Engineer: Which surface does this nanobody cover on its target, a LytTR family transcriptional regulator from Spirosoma rhododendri?

Target sequence: MNSPSVSDKTSPPSSSNPVENRVKLAGTPAFDPASVIYLEGSGNYTIIHFTDGRRELVAMTLVVVAKQLPALLRVHKSYAIAVTGIGHLRWVGKVNSKRALVITMRNQAQIAVSRRRGAQMAPVLSQRTGIIIGQPLAKM

Starting nanobody, numbered sequentially rather than by an antibody scheme: EVKLVESGGGLVQPGGSLRLSCAASGSISIFKLVGWYRQTPGKQRDLVADIMDSGSTNYGDSVKGRFTISRDNTKNTVYLQMNSLKPEDTAVYYCYGFIKRRGRYWGQGTQVTVSS

Here is the predicted structure of the unmutated complex.
């Protein structure tokens, strides 16, 4: 281990240097992947939501960003989440429509699991979080 | 060419106030998000505040309750009102904006110094 940190330069980082297990995406500072609570895709850009309340926008699709953050779970075509950030799970439904599994993240964000994935995903999420949730009323 | 220009930085005493402005060379409405980061030497840029085209605002924990971000569409400008300033707020403040399909744009920065 090199102990002499002679680089005491204080210039602003115009380019990020990876440190330890950090991720660098174009146009963002490098960040710790464990600091991400969820991703939100919007076609031609992605919003990265962090546990400390920051958000960063990148001109990349959700698929591309999520490949750099493989610990996140894809729950919807527009969302990937950190399971460790889940606060609540519940089924939500409108009159005369299929129920959706809704995830409330610890930062209070509410994220719907896609209807196709809801029945498959609910037992997985229940086991991983310890939150007990019943089956949807509609057949799965 | 899209440019963001900051103004309003300067020297202020602790407890004082400043208002930063970020003006776009084109319409501010092309930005999905406009906001402010700040940086002290040797550290990463930290979020100060941002505002989306929807009006949704977001603040860093250390400035919440003291700083207010707003936009004025008639003046094509985003403002950062900074109240109850502390020496810890001393930094270079960068305006930034995000345009769909094009990415992020940064201003050149403006120095804010809170003398202790």
């Amino acid at each position: 281990m090199n102990s002499p940190s002679v680089s005491d330069k204080t210039s602003p980082p115009s380019s990020s240097n990876p440190v330890e297990n950090r991720v660098k995406l174009a146009g963002t500072p490098a960040f710790d992947p464990a600091s991400v609570i969820y991703l939100e895709g919007s076609g031609n850009y992605t919003i990265i939501h962090f546990t400390d309340g920051r958000r960063e926008l990148v001109a990349m699709t959700l698929v591309v960003v999520a490949k750099q953050l493989p610990a996140l779970l894809r729950v919807h075509k527009s969302y990937a989440i950190a399971v460790t950030g889940i606060g609540h799970l519940r089924w939500v439904g409108k009159v005369n429509s299929k129920r959706a599994l809704v995830i409330t993240m610890r930062n209070q964000a509410q994220i719907a699991v896609s209807r196709r994935r809801g029945a498959q995903m609910a037992p997985v999420l229940s086991q991983r979080t310890g939150i007990i949730i019943g089956q949807p009323l509609a057949k799965m | 060419e899209v440019k963001l220009v900051e103004s309003g930085g300067g020297l202020v005493q602790p407890g004082g106030s400043l208002r930063l402005s970020c003006a776009a060379s084109g319409s501010i409405s092309i930005f999905k998000l406009v906001g402010w980061y700040r940086q002290t030497p040797g550290k990463q840029r930290d979020l100060v505040a941002d505002i989306m085209d929807s009006g949704s605002t977001n603040y860093g924990d250390s400035v919440k309750g003291r700083f207010t971000i707003s936009r004025d569409n008639t003046k094509n400008t985003v403002y950062l009102q900074m109240n109850s300033l502390k020496p810890e707020d001393t930094a270079v403040y960068y305006c930034y904006g995000f345009i769909k399909r094009r990415g992020r744009y940064w201003g050149q920065g403006t120095q804010v110094t809170v003398s202790s």

Analyst: It covers the target's strand from Gly53 to Val58, neighbouring Tyr45, and the loop around Gly27. All structures and binding effects here come from computation rather than experiment.

Engineer: Is it correct to say that D50K with G103L outperforms the starting design?

Analyst: No, it is predicted to underperform. The binder's Asp50, in CDR2, forms a salt bridge with target Arg55, while Gly103 in CDR3 only grazes target Ala59. The variant has no reliable pose, but lysine would put like charges together, a plausible cost.

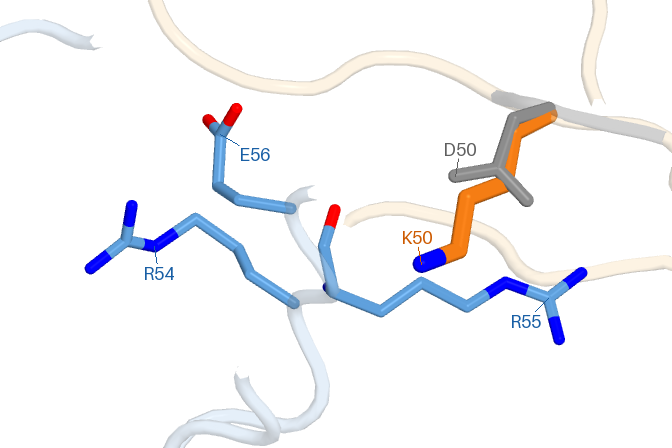
D50K near target Arg54, Arg55 and Glu56, with the old side chain gray, the new one orange and target residues blue. These views use one predicted model apiece and draw its polar contacts as dashes; some don't hold up in repeat predictions, and the text doesn't count them.

Engineer: Suppose someone swaps in R101G and R104F. Is that an upgrade?

Analyst: No, a predicted downgrade. In CDR3, Arg101 rests against target Asn44, and Arg104 bonds to the target's Gly27 backbone and pairs with its Glu56. The new placement is uncertain, though phenylalanine's side chain can supply neither polar interaction.

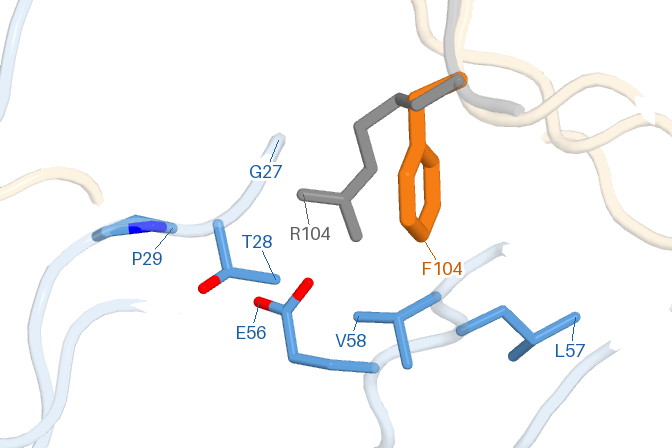
R104F near target Gly27 and Glu56.

Engineer: How does D50G with F98M look?

Analyst: Poor; modelled binding deteriorates, with no dependable pose. Glycine removes the charge facing target Arg55, and methionine replaces a CDR3 ring lying against target Tyr45, Leu57, Val58 and Ala59. Either could contribute.

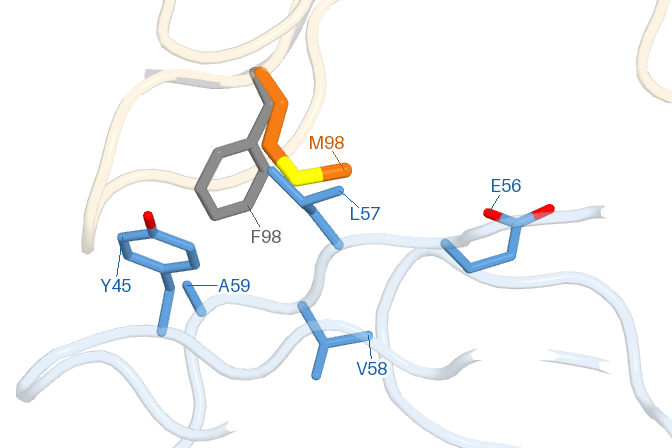
F98M near target Tyr45, Leu57, Val58 and Ala59.

Engineer: Characterise the effect of K32A with F98K.

Analyst: Favourable: predicted binding improves, making this candidate the current lead. In CDR1, Lys32 hydrogen-bonds to target Tyr45 and packs against it and Leu57, whereas alanine just brushes Leu57. Lys98 gives up much of the ring's packing but keeps Leu57 and hydrogen-bonds to the target backbone at Gly27 and Leu57. The binder shifts, bringing its Asn58 against target Arg55. The new bonds may outweigh the lost packing, though neither mutation is isolated.

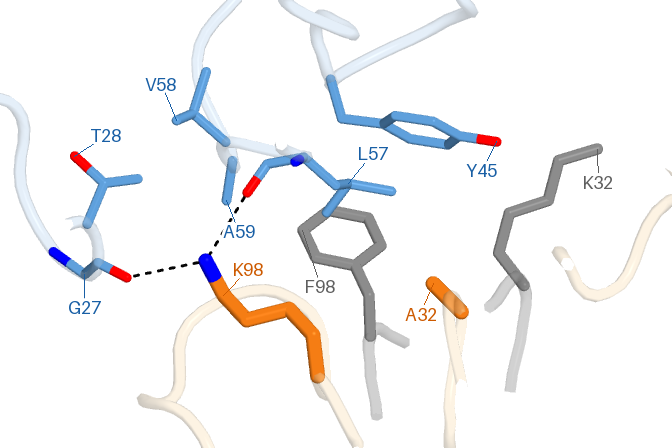
F98K and K32A near target Gly27, Tyr45 and Leu57.

Engineer: Where does Y96N with R104K stand relative to the current lead?

Analyst: Far behind in the predictions. Tyr96 in CDR3 only skims target Glu56, while Arg104 forms a salt bridge with it and leans on target Pro29. No clear pose emerges. Lysine keeps the charge, so perhaps arginine's reach and flat tip matter, or losing Tyr96 unsettles the loop.

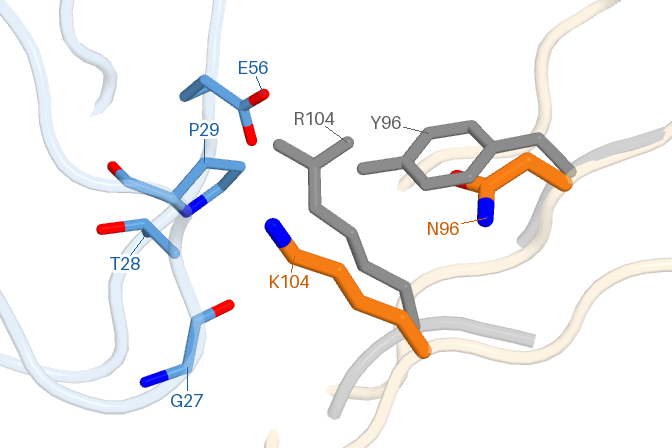
R104K and Y96N near target Pro29 and Glu56.

Engineer: Does S56D with K98D outperform the current lead?

Analyst: No, it is expected to underperform badly, and its placement is unresolved. Ser56 in CDR2 hydrogen-bonds to target Arg55 through both backbone and side chain, an arrangement aspartate may disturb. Asp98 cannot donate lysine's hydrogen bonds and would bring negative charge near target Glu56.

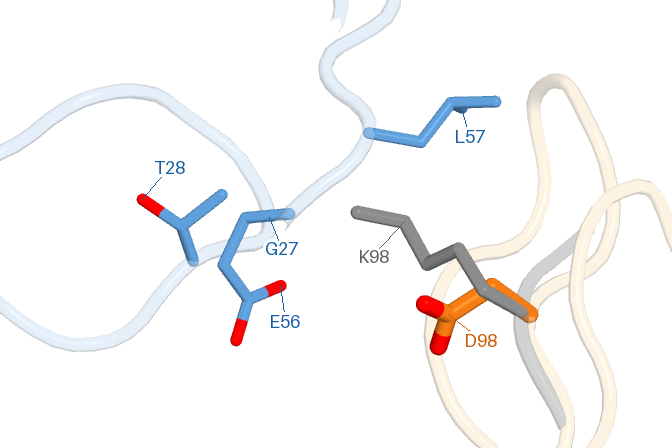
K98D near target Gly27, Glu56 and Leu57.

Engineer: Suppose A32F, K100F and R101L go in. An upgrade?

Analyst: No, a large computed downgrade. Lys100 in CDR3 lies against target Tyr45; Ala32 lightly touches target Leu57, as Arg101 does Asn44 and Ala59. Hydrophobic replacements might seem to suit that patch, but no trustworthy pose results, and the old contacts don't explain why.

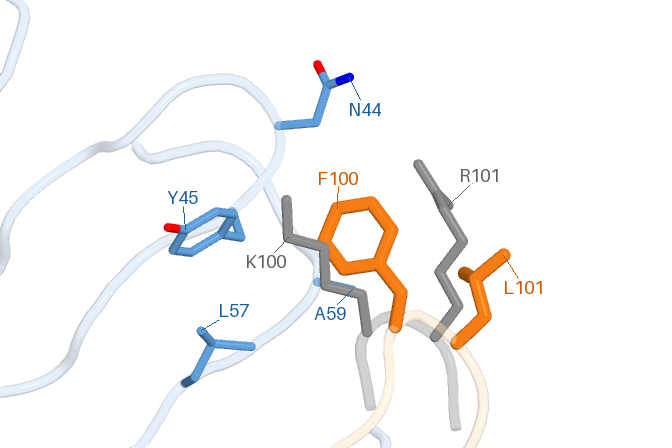
K100F and R101L near target Asn44, Tyr45 and Ala59.

Engineer: How does D53S with N58K look?

Analyst: Very poor; predicted binding falls sharply. In CDR2, Asp53 hardly reaches target Tyr45, but Asn58 bonds to the target's Gly53 backbone and packs against its Arg55. The pose is uncertain, though lysine could be unwelcome beside target Arg54 and Arg55.

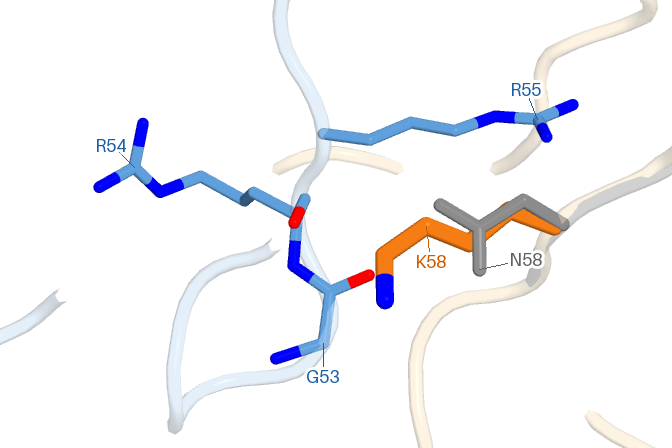
N58K near target Gly53, Arg54 and Arg55.

Engineer: Characterise L33H, D50N and K100R together.

Analyst: Strongly unfavourable: modelled binding suffers and no pose is convincing. Leu33 in CDR1 grazes target Arg55, and Lys100 rests on target Tyr45. Asparagine keeps Asp50's shape but loses the charge that pairs with Arg55, a likely cost that can't be separated from the other mutations.

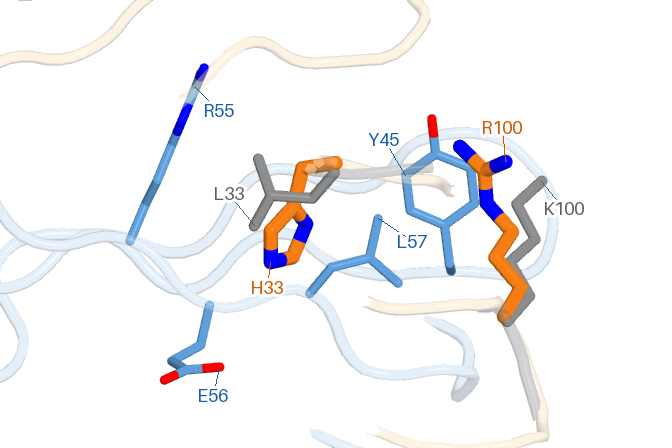
K100R and L33H near target Tyr45, Arg55 and Leu57.

Engineer: Where does A32S with S56V stand?

Analyst: Far behind the current lead, as computed, without a settled pose. Ala32 has only slight contact with target Leu57 to lose. Valine lacks the hydroxyl that Ser56 offers target Arg55, which may matter more.

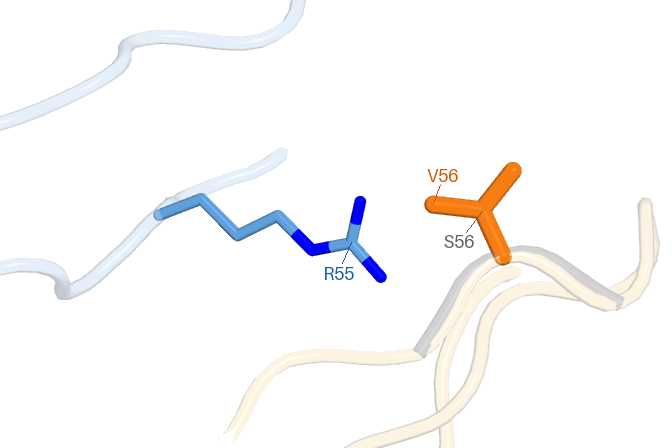
S56V near target Arg55.

Engineer: Does the candidate with S56H, N58Y and R104Y outperform the current lead?

Analyst: No, it is predicted to do much worse. Rings replace the side chains bonding to target Arg55, the Gly53 backbone and Glu56. Their positions are uncertain, but they probably cannot reproduce that polar network.

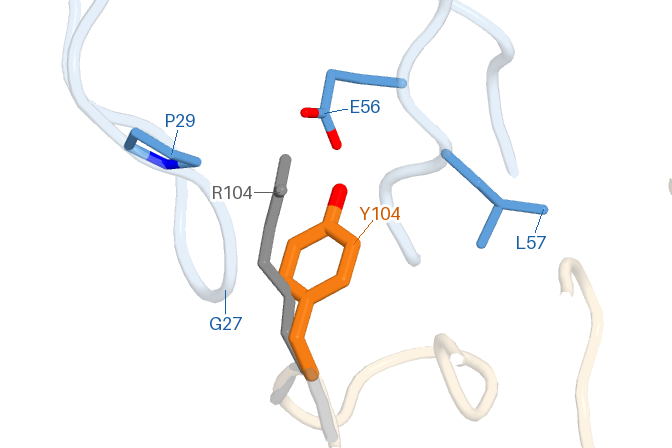
R104Y near target Gly27, Pro29 and Glu56.

Engineer: Suppose someone tries D53E and R104K. Is that an upgrade?

Analyst: No, a steep predicted downgrade, with no reliable placement. Both mutations preserve charge, and Asp53 scarcely meets target Tyr45. A second large drop involving R104K suggests that target Glu56 and Pro29 suit arginine specifically, though lysine never appears alone.

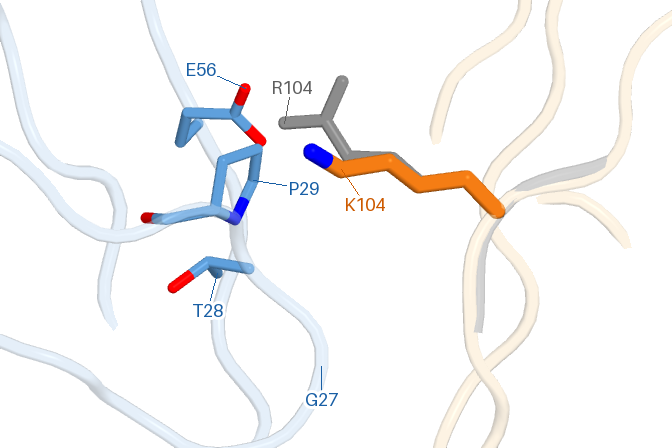
R104K near target Pro29 and Glu56.

Engineer: How does A32Y with I51D look?

Analyst: Very poor; expected binding drops heavily and the pose is unclear. Ala32 and CDR2's Ile51 only brush target Leu57 and Arg55, respectively, so contacts explain little. This isoleucine usually points into a nanobody's core, where a charge could be disruptive.

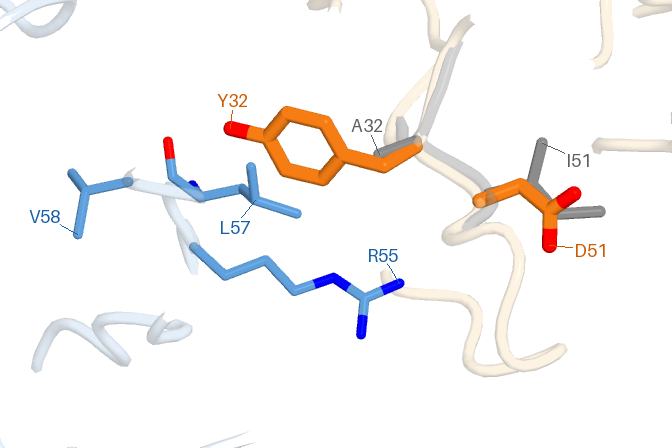
A32Y and I51D near target Arg55, Leu57 and Val58.

Engineer: Characterise M52L with G103S.

Analyst: Favourable: computed binding improves, and this becomes the current lead. Leu52 in CDR2 packs against target Ile47 and Arg55, as methionine does in the previous lead. Ser103 lightly touches target Gly27, where glycine has no steady contact, and the binder shifts. Both replacements are less flexible, which may help, but the contacts alone don't explain the gain.

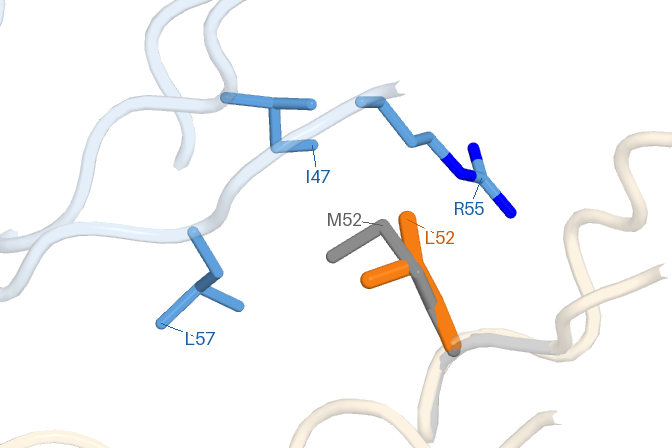
M52L near target Ile47, Arg55 and Leu57.

Engineer: Where does A32K, L33Y and K98F together stand against the current lead?

Analyst: Ahead in predicted binding, so it takes over. Lys32 and Phe98, both starting residues, return. Position 32 trades packing on target Leu57 for Tyr45, and position 98 now covers both. Where Leu33 merely grazes target Arg55, Tyr33 hydrogen-bonds to its backbone and packs against it and Leu57.

The pose shifts too: the binder's Tyr96 settles against target Glu56, Arg104 bonds to the target's Leu57 backbone, and Lys100 leaves target Tyr45. Tyrosine's ring and hydroxyl plausibly suit an exposed strand, though the gain belongs to the three mutations together.

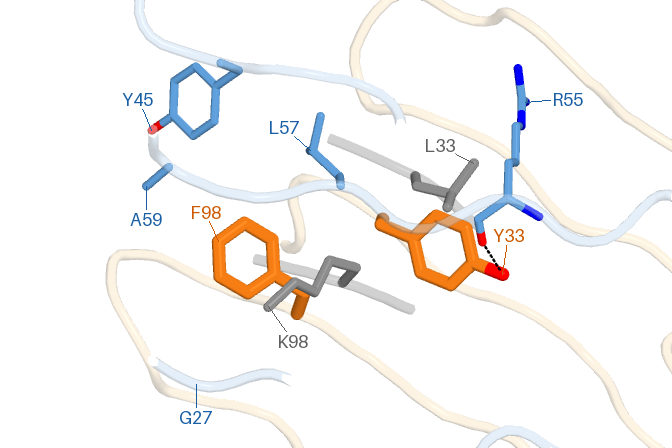
K98F and L33Y near target Tyr45, Arg55 and Leu57.

Engineer: Which design is best overall?

Analyst: That one, which differs from the start by L33Y, M52L and G103S. It is predicted to bind far better than the start, with a moderately confident interface.

Its sequence: EVKLVESGGGLVQPGGSLRLSCAASGSISIFKYVGWYRQTPGKQRDLVADILDSGSTNYGDSVKGRFTISRDNTKNTVYLQMNSLKPEDTAVYYCYGFIKRRSRYWGQGTQVTVSS

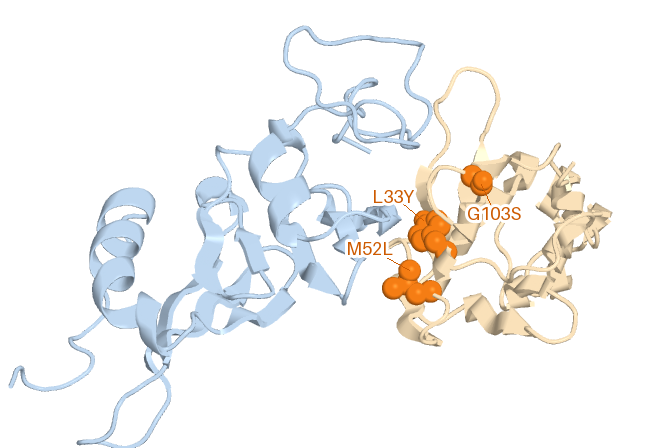
The final complex, with the target pale blue, the binder pale orange and side chains that differ from the start as orange spheres.

Engineer: What does this target want from a binder?

Analyst: The predictions favour surrounding target Arg55 with an acid at binder position 50, small polar side chains at 56 and 58, leucine at 52, and a tyrosine at 33 that reaches the backbone. Target Glu56 is served by the binder's Arg104, which also bonds to the Gly27 and Leu57 backbones, and by Tyr96. Target Tyr45 and Leu57 take packing from Phe98, with Lys32 also on Tyr45, although alanine at 32 with lysine at 98 offers another favoured arrangement.

The predictions argue against removing Asp50's charge, replacing Arg104 even with lysine, swapping out Ser56 or Asn58, and placing like charges beside target Arg55 or Glu56. Every candidate combines mutations, so each of these preferences is an inference.